A binder at this site on a ketosteroid isomerase-like protein from Bacteroidota faces a mixed surface, where nonpolar side chains lie among charged groups and exposed backbone. It must cover the former while compensating the latter for the water they lose. The structures and binding outcomes that follow are computational predictions, not measurements.

Target sequence: MSNREILEKANEAFSRGDYEGFLTYCTEDTKWTYVGDRILDGKDKVREYLANAYDESTFQINRYVESGDDLVAIGSIQLKDDRGKIVNYAFCDVWKFRDGKMAELNAFVIKN

Starting minibinder, 82 residues: SREELEEVYGQIMEIADGYTEKDYIKLLLLLQRFIKAFKALVGDGEELDSARQERREIRKSLKSDPEGAVAAVRALVERLMQ

Modelled complex:
């Protein structure tokens, strides 16, 4: 299975709310950096973040760039702010894979 | 699907029956999954909005008042299963 196919399967689980299923595609030491915001070091921190995630987000991936163990997914995400307003963001998610699992994320999320 | 809603309901009730602090994260994830399954069956509306608000309140109280929060979880999912 390619790294793109692995990410697509993980995102299918995420989209239906199967967050434990999503996490099976991550390494135990997975590290997520939301650049300029926060760092989630390890699968337990990611799980905690997902447990507090707002369930009304939607996202679209428009483009992939693959090279070796790296996979970049570029798209848009819609999030609700504290007042219930939909705010659109562009994202660039830089994934690094190890042994067929998502080991690192560097996420660049910019308000449109 | 109704089948997924029933499956997640069962998992929630199993965890609620023996709830300890180690179950905090798992219960919140299951509840979010349950609400997404409910949305898929009934769509947007007043009942979905209420369920989301109740989950937010449950999340805020689960560590400080686990018995009350777990009771709220049971009441919420039992109501949505009707």
């Amino acid at each position: 299975m390619s790294n793109r196919e692995i990410l697509e399967k993980a995102n299918e689980a995420f989209s239906r709310g199967d967050y434990e299923g999503f996490l099976t595609y991550c390494t135990e030491d997975t590290k997520w950096t939301y650049v300029g915001d926060r760092i989630l070091d390890g699968k337990d921190k990611v799980r905690e973040y997902l447990a507090n995630a707002y369930d009304e987000s939607t996202f679209q991936i428009n483009r992939y760039v693959e090279s070796g163990d790296d996979l970049v997914a570029i798209g848009s995400i819609q999030l609700k702010d504290d007042r219930g307003k939909i705010v659109n963001y562009a994202f660039c998610d830089v994934w690094k894979f190890r042994d067929g699992k998502m080991a690192e994320l560097n996420a660049f999320v910019i308000k449109n | 699907s109704r089948e997924e809603l029933e499956e997640v309901y069962g998992q929630i009730m199993e965890i609620a029956d023996g709830y300890t602090e180690k179950d905090y994260i798992k219960l919140l994830l299951l509840l979010q999954r349950f609400i997404k399954a409910f949305k898929a069956l009934v769509g947007d509306g007043e009942e979905l909005d209420s369920a989301r608000q109740e989950r937010r309140e449950i999340r805020k109280s689960l560590k400080s008042d686990p018995e009350g929060a777990v009771a709220a979880v049971r009441a919420l999912v039992e109501r949505l299963m009707q």

From the binder's second helix, Ile25 and Leu29 rest on a target helix around Arg47 and Ala51, while its third helix extends arginines toward target Ala51, Asn52 and Glu56. Each step alters the incumbent, the best design so far, and its changes are discarded unless stated otherwise.

The first step, p.Tyr24Glu, replaces a second-helix tyrosine that only grazes target Asn52. Versus the incumbent, the variant is predicted to bind better, and the change is kept. Glu24 makes no lasting contact, but binder Leu28 now meets target Ala51, so the benefit may be indirect.

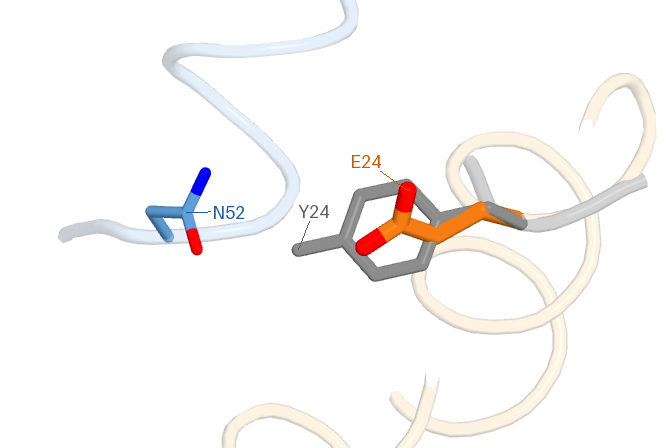
The p.Tyr24Glu change beside target Asn52, with the old side chain gray, the new one orange and the target blue. In every panel, a dashed line is a polar contact in that particular model; the text follows the consensus of the predictions, so the two can differ.

Step two combines p.Leu29Met and p.Gln32Asn. Leu29 lies against target Tyr19, Arg47, Leu50 and Ala51, while Gln32 touches Tyr19 and hydrogen-bonds to the Leu50 backbone. Modeling suggests that the binder loses much of its affinity. No reliable bound arrangement emerges, and the two effects cannot be separated.

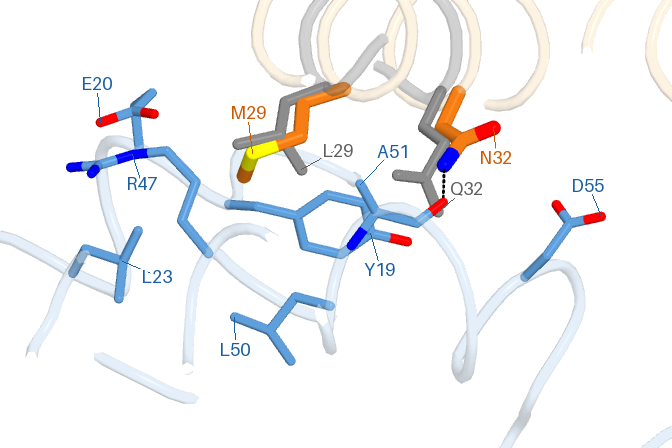
The p.Leu29Met and p.Gln32Asn changes near target Tyr19, Arg47, Leu50 and Ala51.

Step three pairs p.Leu29Phe, at that same patch, with p.Arg55Tyr, replacing an arginine hydrogen-bonded to the backbone of target Ala51. The pair appears to impair predicted binding. Phe29 keeps the leucine's contacts and adds target Glu20, and Tyr55 leans on target Asp55, but binder Arg33 loses its salt bridge to target Asp18. The added packing may not repay the lost polar bonds.

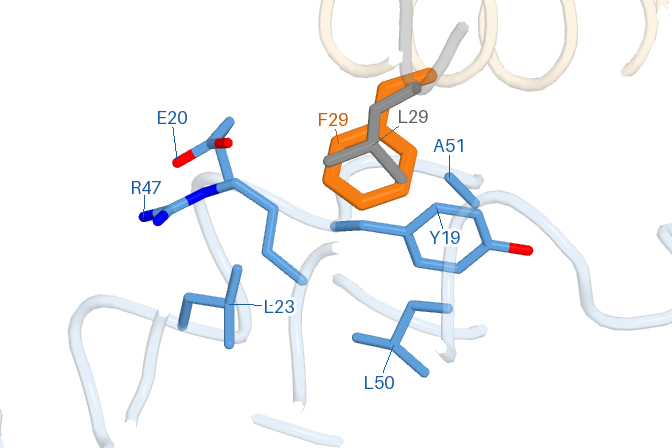
The p.Leu29Phe change near target Tyr19, Glu20, Arg47 and Leu50.

In step four, p.Leu28Lys replaces the second-helix leucine resting on target Ala51. Versus the incumbent, the variant is predicted to bind worse. Lys28 retains that contact and hydrogen-bonds to target Asn52, but binder Ile25 and Arg55 lose their hold on Ala51, whose backbone binder Arg59 now engages. This rearrangement plausibly outweighs the new bond.

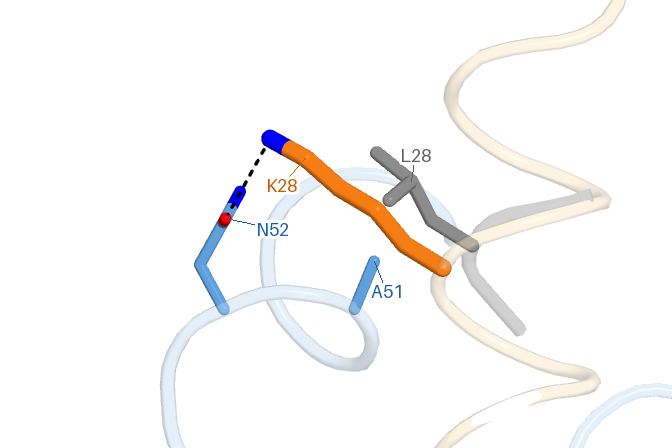
The p.Leu28Lys change beside target Ala51 and Asn52.

Step five introduces p.Gln32Ile and p.Arg33Ala. Gln32 contacts target Tyr19 and Leu50, while Arg33 covers target Gly17 and pairs with Asp18. Modeling suggests a large loss of affinity. No credible complex forms, perhaps because neither replacement can make polar side-chain bonds.

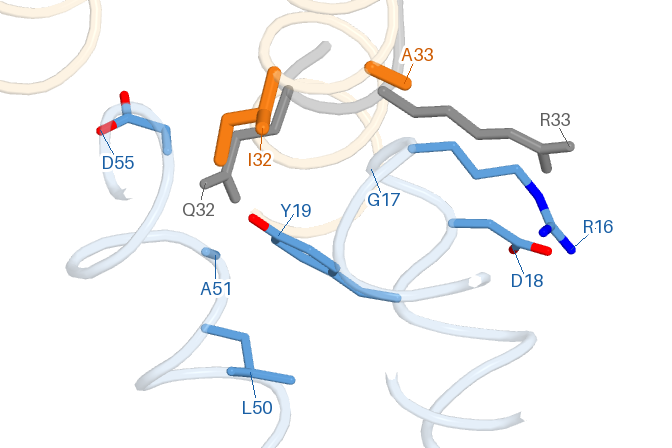
The p.Gln32Ile and p.Arg33Ala changes near target Gly17, Asp18 and Tyr19.

Step six, p.Arg59Phe, replaces a third-helix arginine lying against target Asn52. The change appears to impair computed binding. The binder's placement becomes uncertain, but a nonpolar ring probably suits this polar edge poorly.

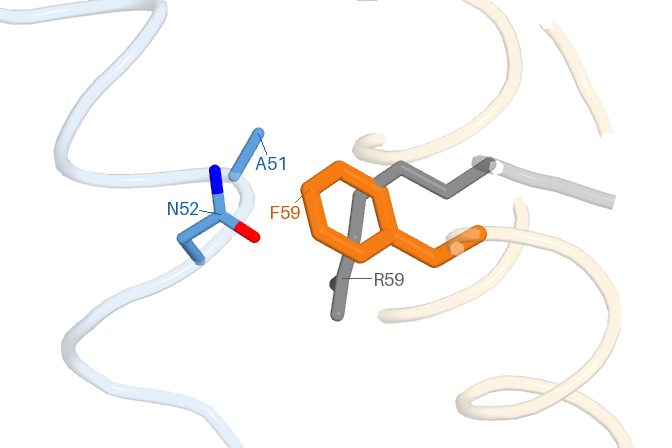
The p.Arg59Phe change beside target Ala51 and Asn52.

Step seven joins p.Gly18Asn, in a binder loop without steady target contact, to p.Leu29Ser, facing target Tyr19 and Leu50. Versus the incumbent, the variant is expected to bind far worse. No dependable pose remains. Losing the leucine's nonpolar bulk is the likelier cause, although it is not isolated.

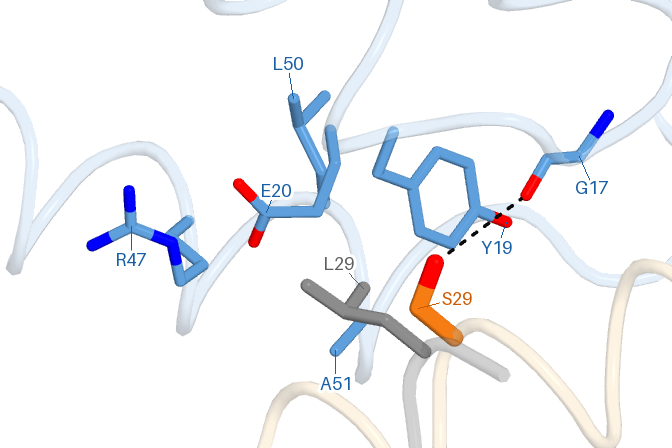
The p.Leu29Ser change near target Tyr19, Arg47, Leu50 and Ala51.

Step eight makes p.Lys36Gln and p.Arg52Phe. On the second helix, Lys36 touches target Arg16 and bonds to the Phe14 backbone; on the third, Arg52 forms a salt bridge with target Glu56. Modeling suggests that the binder gains affinity, and both changes are kept. Gln36 lies against target Arg16 and Gly17, and Phe52 against target Asp55 and Glu56. Binder Gln32 gains a backbone bond to target Asp55, although binder Arg33 loses its salt bridge. Removing a positive charge beside Arg16 and adding a broad ring may both contribute.

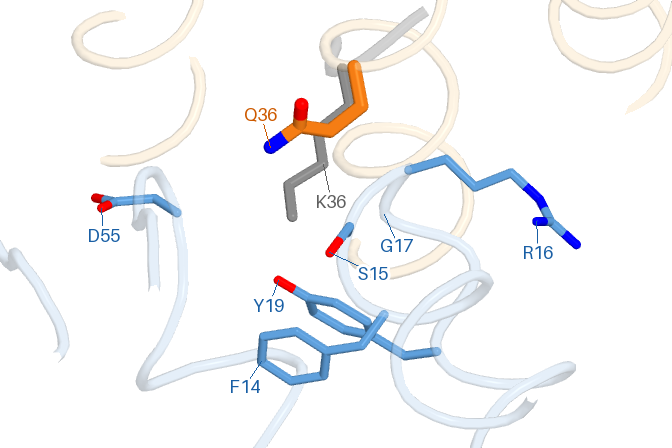
The p.Lys36Gln change near target Phe14, Arg16 and Gly17.

Step nine applies p.Leu28Tyr and p.Arg59Tyr. Leu28 now only skims target Ala51 and Asn52, while Arg59 still rests on Asn52. The pair appears to impair predicted binding severely. No trustworthy complex results, possibly because the rings crowd the same stretch of target helix.

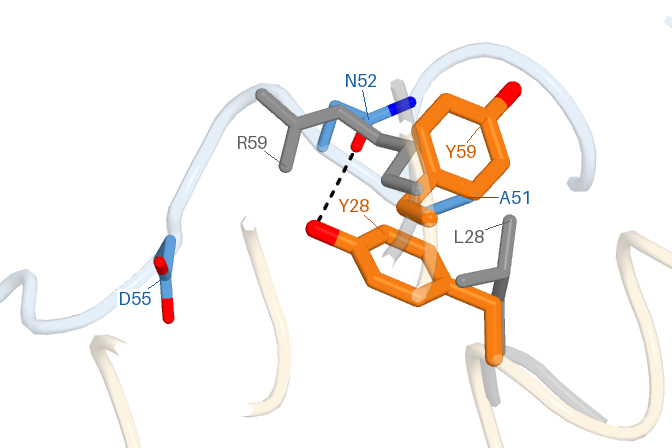
The p.Leu28Tyr and p.Arg59Tyr changes near target Ala51, Asn52 and Asp55.

Step ten makes p.Leu28Lys at that loosely engaged leucine, now alongside binder Gln36 and Phe52. Versus the incumbent, the variant is predicted to bind far worse. The binder cannot be placed reliably, so contacts offer no explanation.

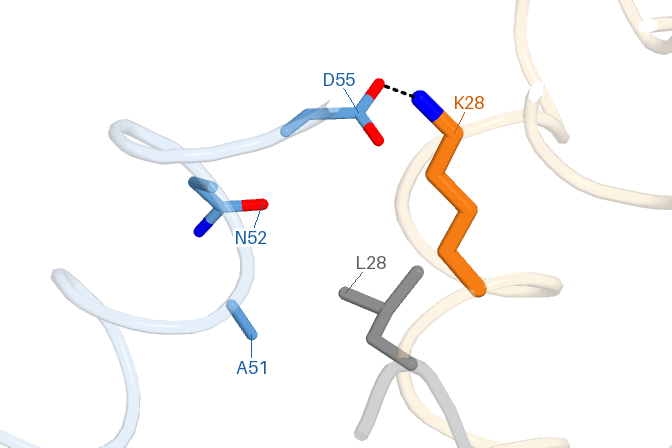
The p.Leu28Lys change near target Ala51, Asn52 and Asp55.

Step eleven combines p.Leu28Lys with two third-helix changes, p.Leu48Tyr and p.Glu57Ala. Leu28 skims target Ala51 and Asn52, Leu48 scarcely reaches target Glu56, and Glu57 has no steady target partner. Modeling suggests a gain in affinity, and all three are carried forward. Lys28 touches target Ala51 and bonds to Asn52, Tyr48 packs against and hydrogen-bonds to target Glu56, and Ala57 remains unengaged. That glutamate also gains a salt bridge with binder Lys39 and is no longer close to the like charge of binder Asp44. Since the lysine alone is unfavorable, its companions make the difference, most plausibly Tyr48.

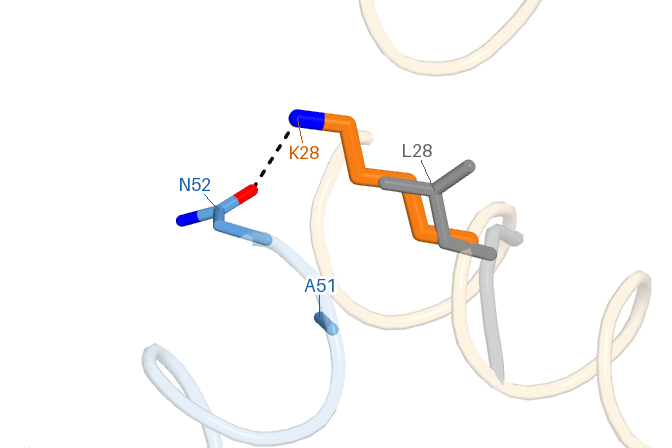
The p.Leu28Lys change with target Ala51 and Asn52.

Step twelve comprises p.Gln36Asn, p.Tyr48Phe and p.Arg59Lys. Gln36 touches target Arg16, Gly17 and Glu56, and Tyr48 bonds to Glu56. Arg59 now spans target Asn52, the Tyr54 backbone and, through a salt bridge, Asp55. The changes appear to impair computed binding greatly. Asn36 bonds to the backbone of target Arg16 and Lys59 keeps the salt bridge, but Asn36 misses Glu56 and Phe48 cannot hydrogen-bond to it. A looser grip on this glutamate may explain part of the loss.

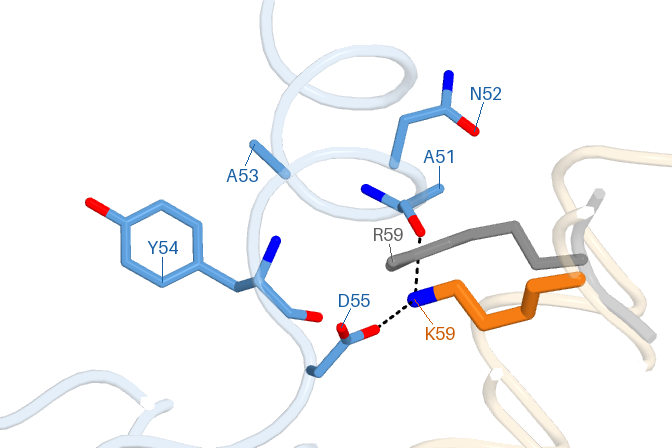
The p.Arg59Lys change near target Ala51, Asn52, Tyr54 and Asp55.

In step thirteen, p.Gln32Asn shortens a side chain that now both touches and hydrogen-bonds to target Tyr19. Versus the incumbent, the variant is predicted to bind far worse. Asn32 bonds instead to the backbone of target Gly17, and binder Leu29 loses target Leu50. As the amide is preserved, reach seems to be decisive.

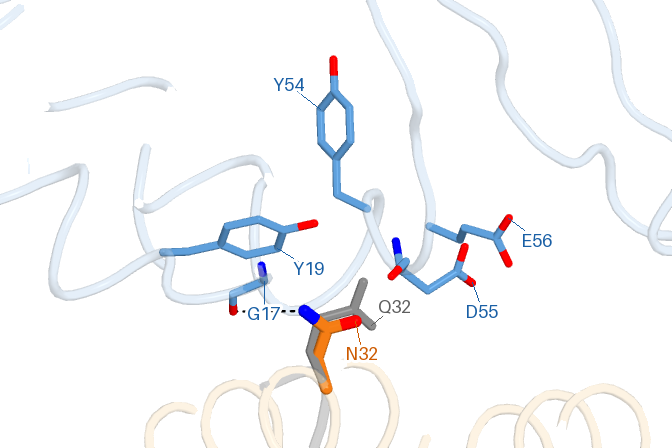
The p.Gln32Asn change near target Gly17 and Tyr19.

Step fourteen makes p.Lys39Arg and p.Arg59Glu, at residues paired with target Glu56 and Asp55 respectively. Modeling suggests that affinity falls sharply. No convincing arrangement survives. Repulsion between binder Glu59 and target Asp55 is a likely cause, though Arg39 may contribute.

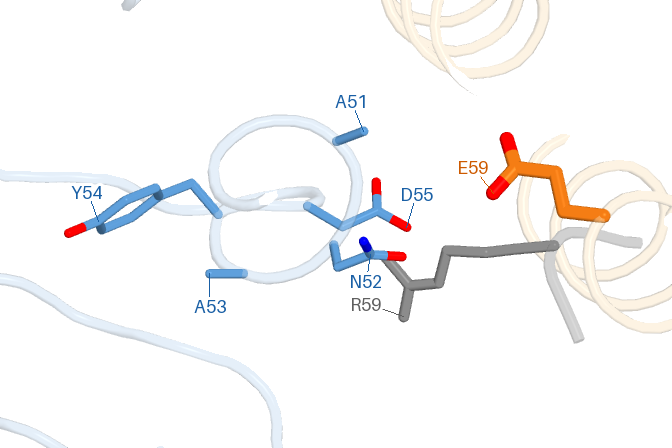
The p.Arg59Glu change near target Asn52, Tyr54 and Asp55.

Step fifteen applies p.Arg59Lys alone to the arginine spanning target Asn52, Tyr54 and Asp55. The change appears to impair predicted binding. Lys59 bonds to the backbone of target Ala51 and Tyr54 but lacks the Asn52 contact and the salt bridge, suggesting that arginine's broad guanidinium group matters beyond its charge. The larger loss in step twelve therefore probably involves its other changes.

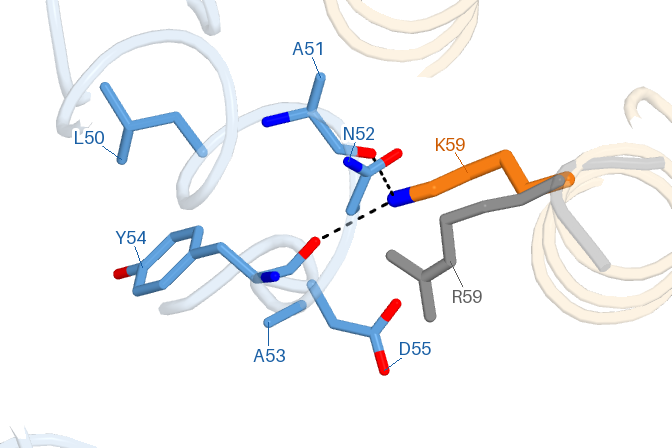
The p.Arg59Lys change beside target Ala51, Asn52, Tyr54 and Asp55.

Step sixteen introduces p.Leu29Glu and p.Tyr48Gln. Leu29 sits among target Tyr19, Glu20, Arg47, Leu50 and Ala51, while Tyr48 holds target Glu56. Versus the incumbent, the variant is expected to bind far worse. No reliable complex is obtained. Burying a carboxylate in the leucine's place is probably costly, and losing the ring may add to the cost.

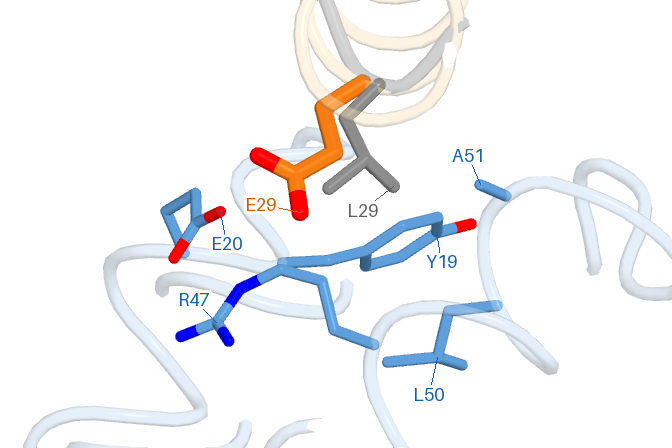
The p.Leu29Glu change, laid onto the earlier design's pose, near target Tyr19, Glu20, Arg47 and Leu50.

Step seventeen combines p.Gln53Lys, at a third-helix residue brushing target Gly84, with p.Arg59Tyr, at the arginine paired with target Asp55. Modeling suggests a large loss of affinity. Lys53 finds no steady partner, Tyr59 merely grazes target Ala51, and binder Arg56 loses its backbone bond to target Lys80. The missing Arg59 interactions seem the likeliest cause.

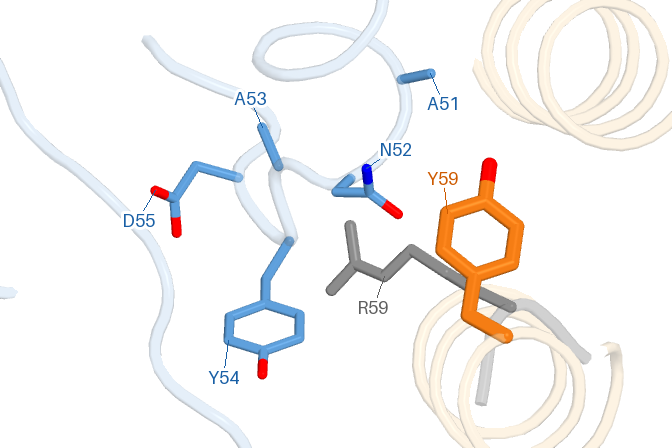
The p.Arg59Tyr change near target Ala51, Asn52 and Asp55.

In step eighteen, p.Arg55Met replaces another arginine paired with target Asp55. The change appears to impair computed binding severely. Met55 makes no lasting contact, and binder Gln36 and Lys39 both release target Glu56, suggesting that the original salt bridge helps position this acidic loop against the binder.

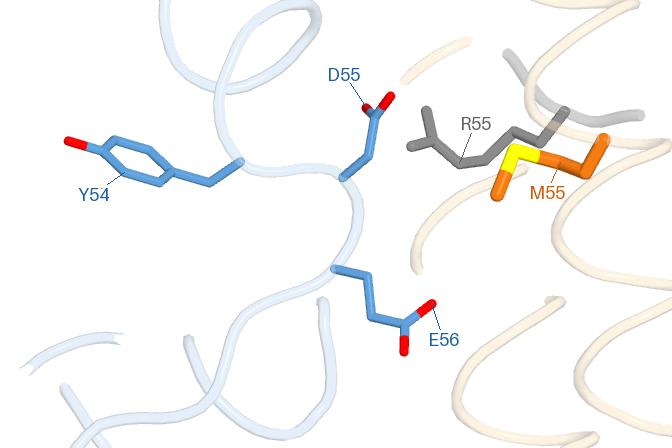
The p.Arg55Met change near target Tyr54, Asp55 and Glu56.

The best design is thus that of step eleven, predicted to bind far better than the start, with a confidently modeled interface. It carries p.Tyr24Glu, p.Leu28Lys, p.Lys36Gln, p.Leu48Tyr, p.Arg52Phe and p.Glu57Ala.

Final sequence: SREELEEVYGQIMEIADGYTEKDEIKLKLLLQRFIQAFKALVGDGEEYDSAFQERRAIRKSLKSDPEGAVAAVRALVERLMQ

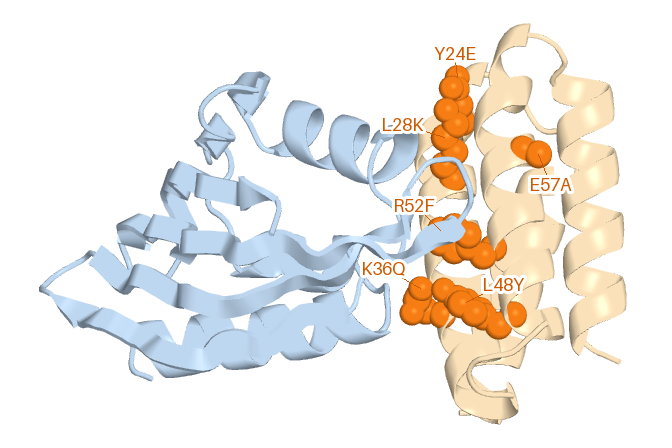
The final complex, with the target pale blue, the binder pale orange and side chains differing from the start as orange spheres.

On the binder's second helix, the predictions favor a leucine at position 29, covering the patch around target Tyr19, Leu50 and Ala51 with Ile25 alongside, and a glutamine at 32, long enough to reach Tyr19. On the third, they favor arginines at 55 and 59, which join Arg56 around target Asp55. Target Glu56 is best served by binder Gln36, Lys39, Tyr48 and Phe52, a mixture of hydrogen bonding, positive charge and aromatic packing whose individual shares remain unresolved. Binder Lys28 is favored only in the company of Tyr48 and Ala57. The predictions argue against shortening Gln32, neutralizing Arg55 or replacing Arg59, even with lysine, and, on the evidence of combined changes, against substituting Leu29.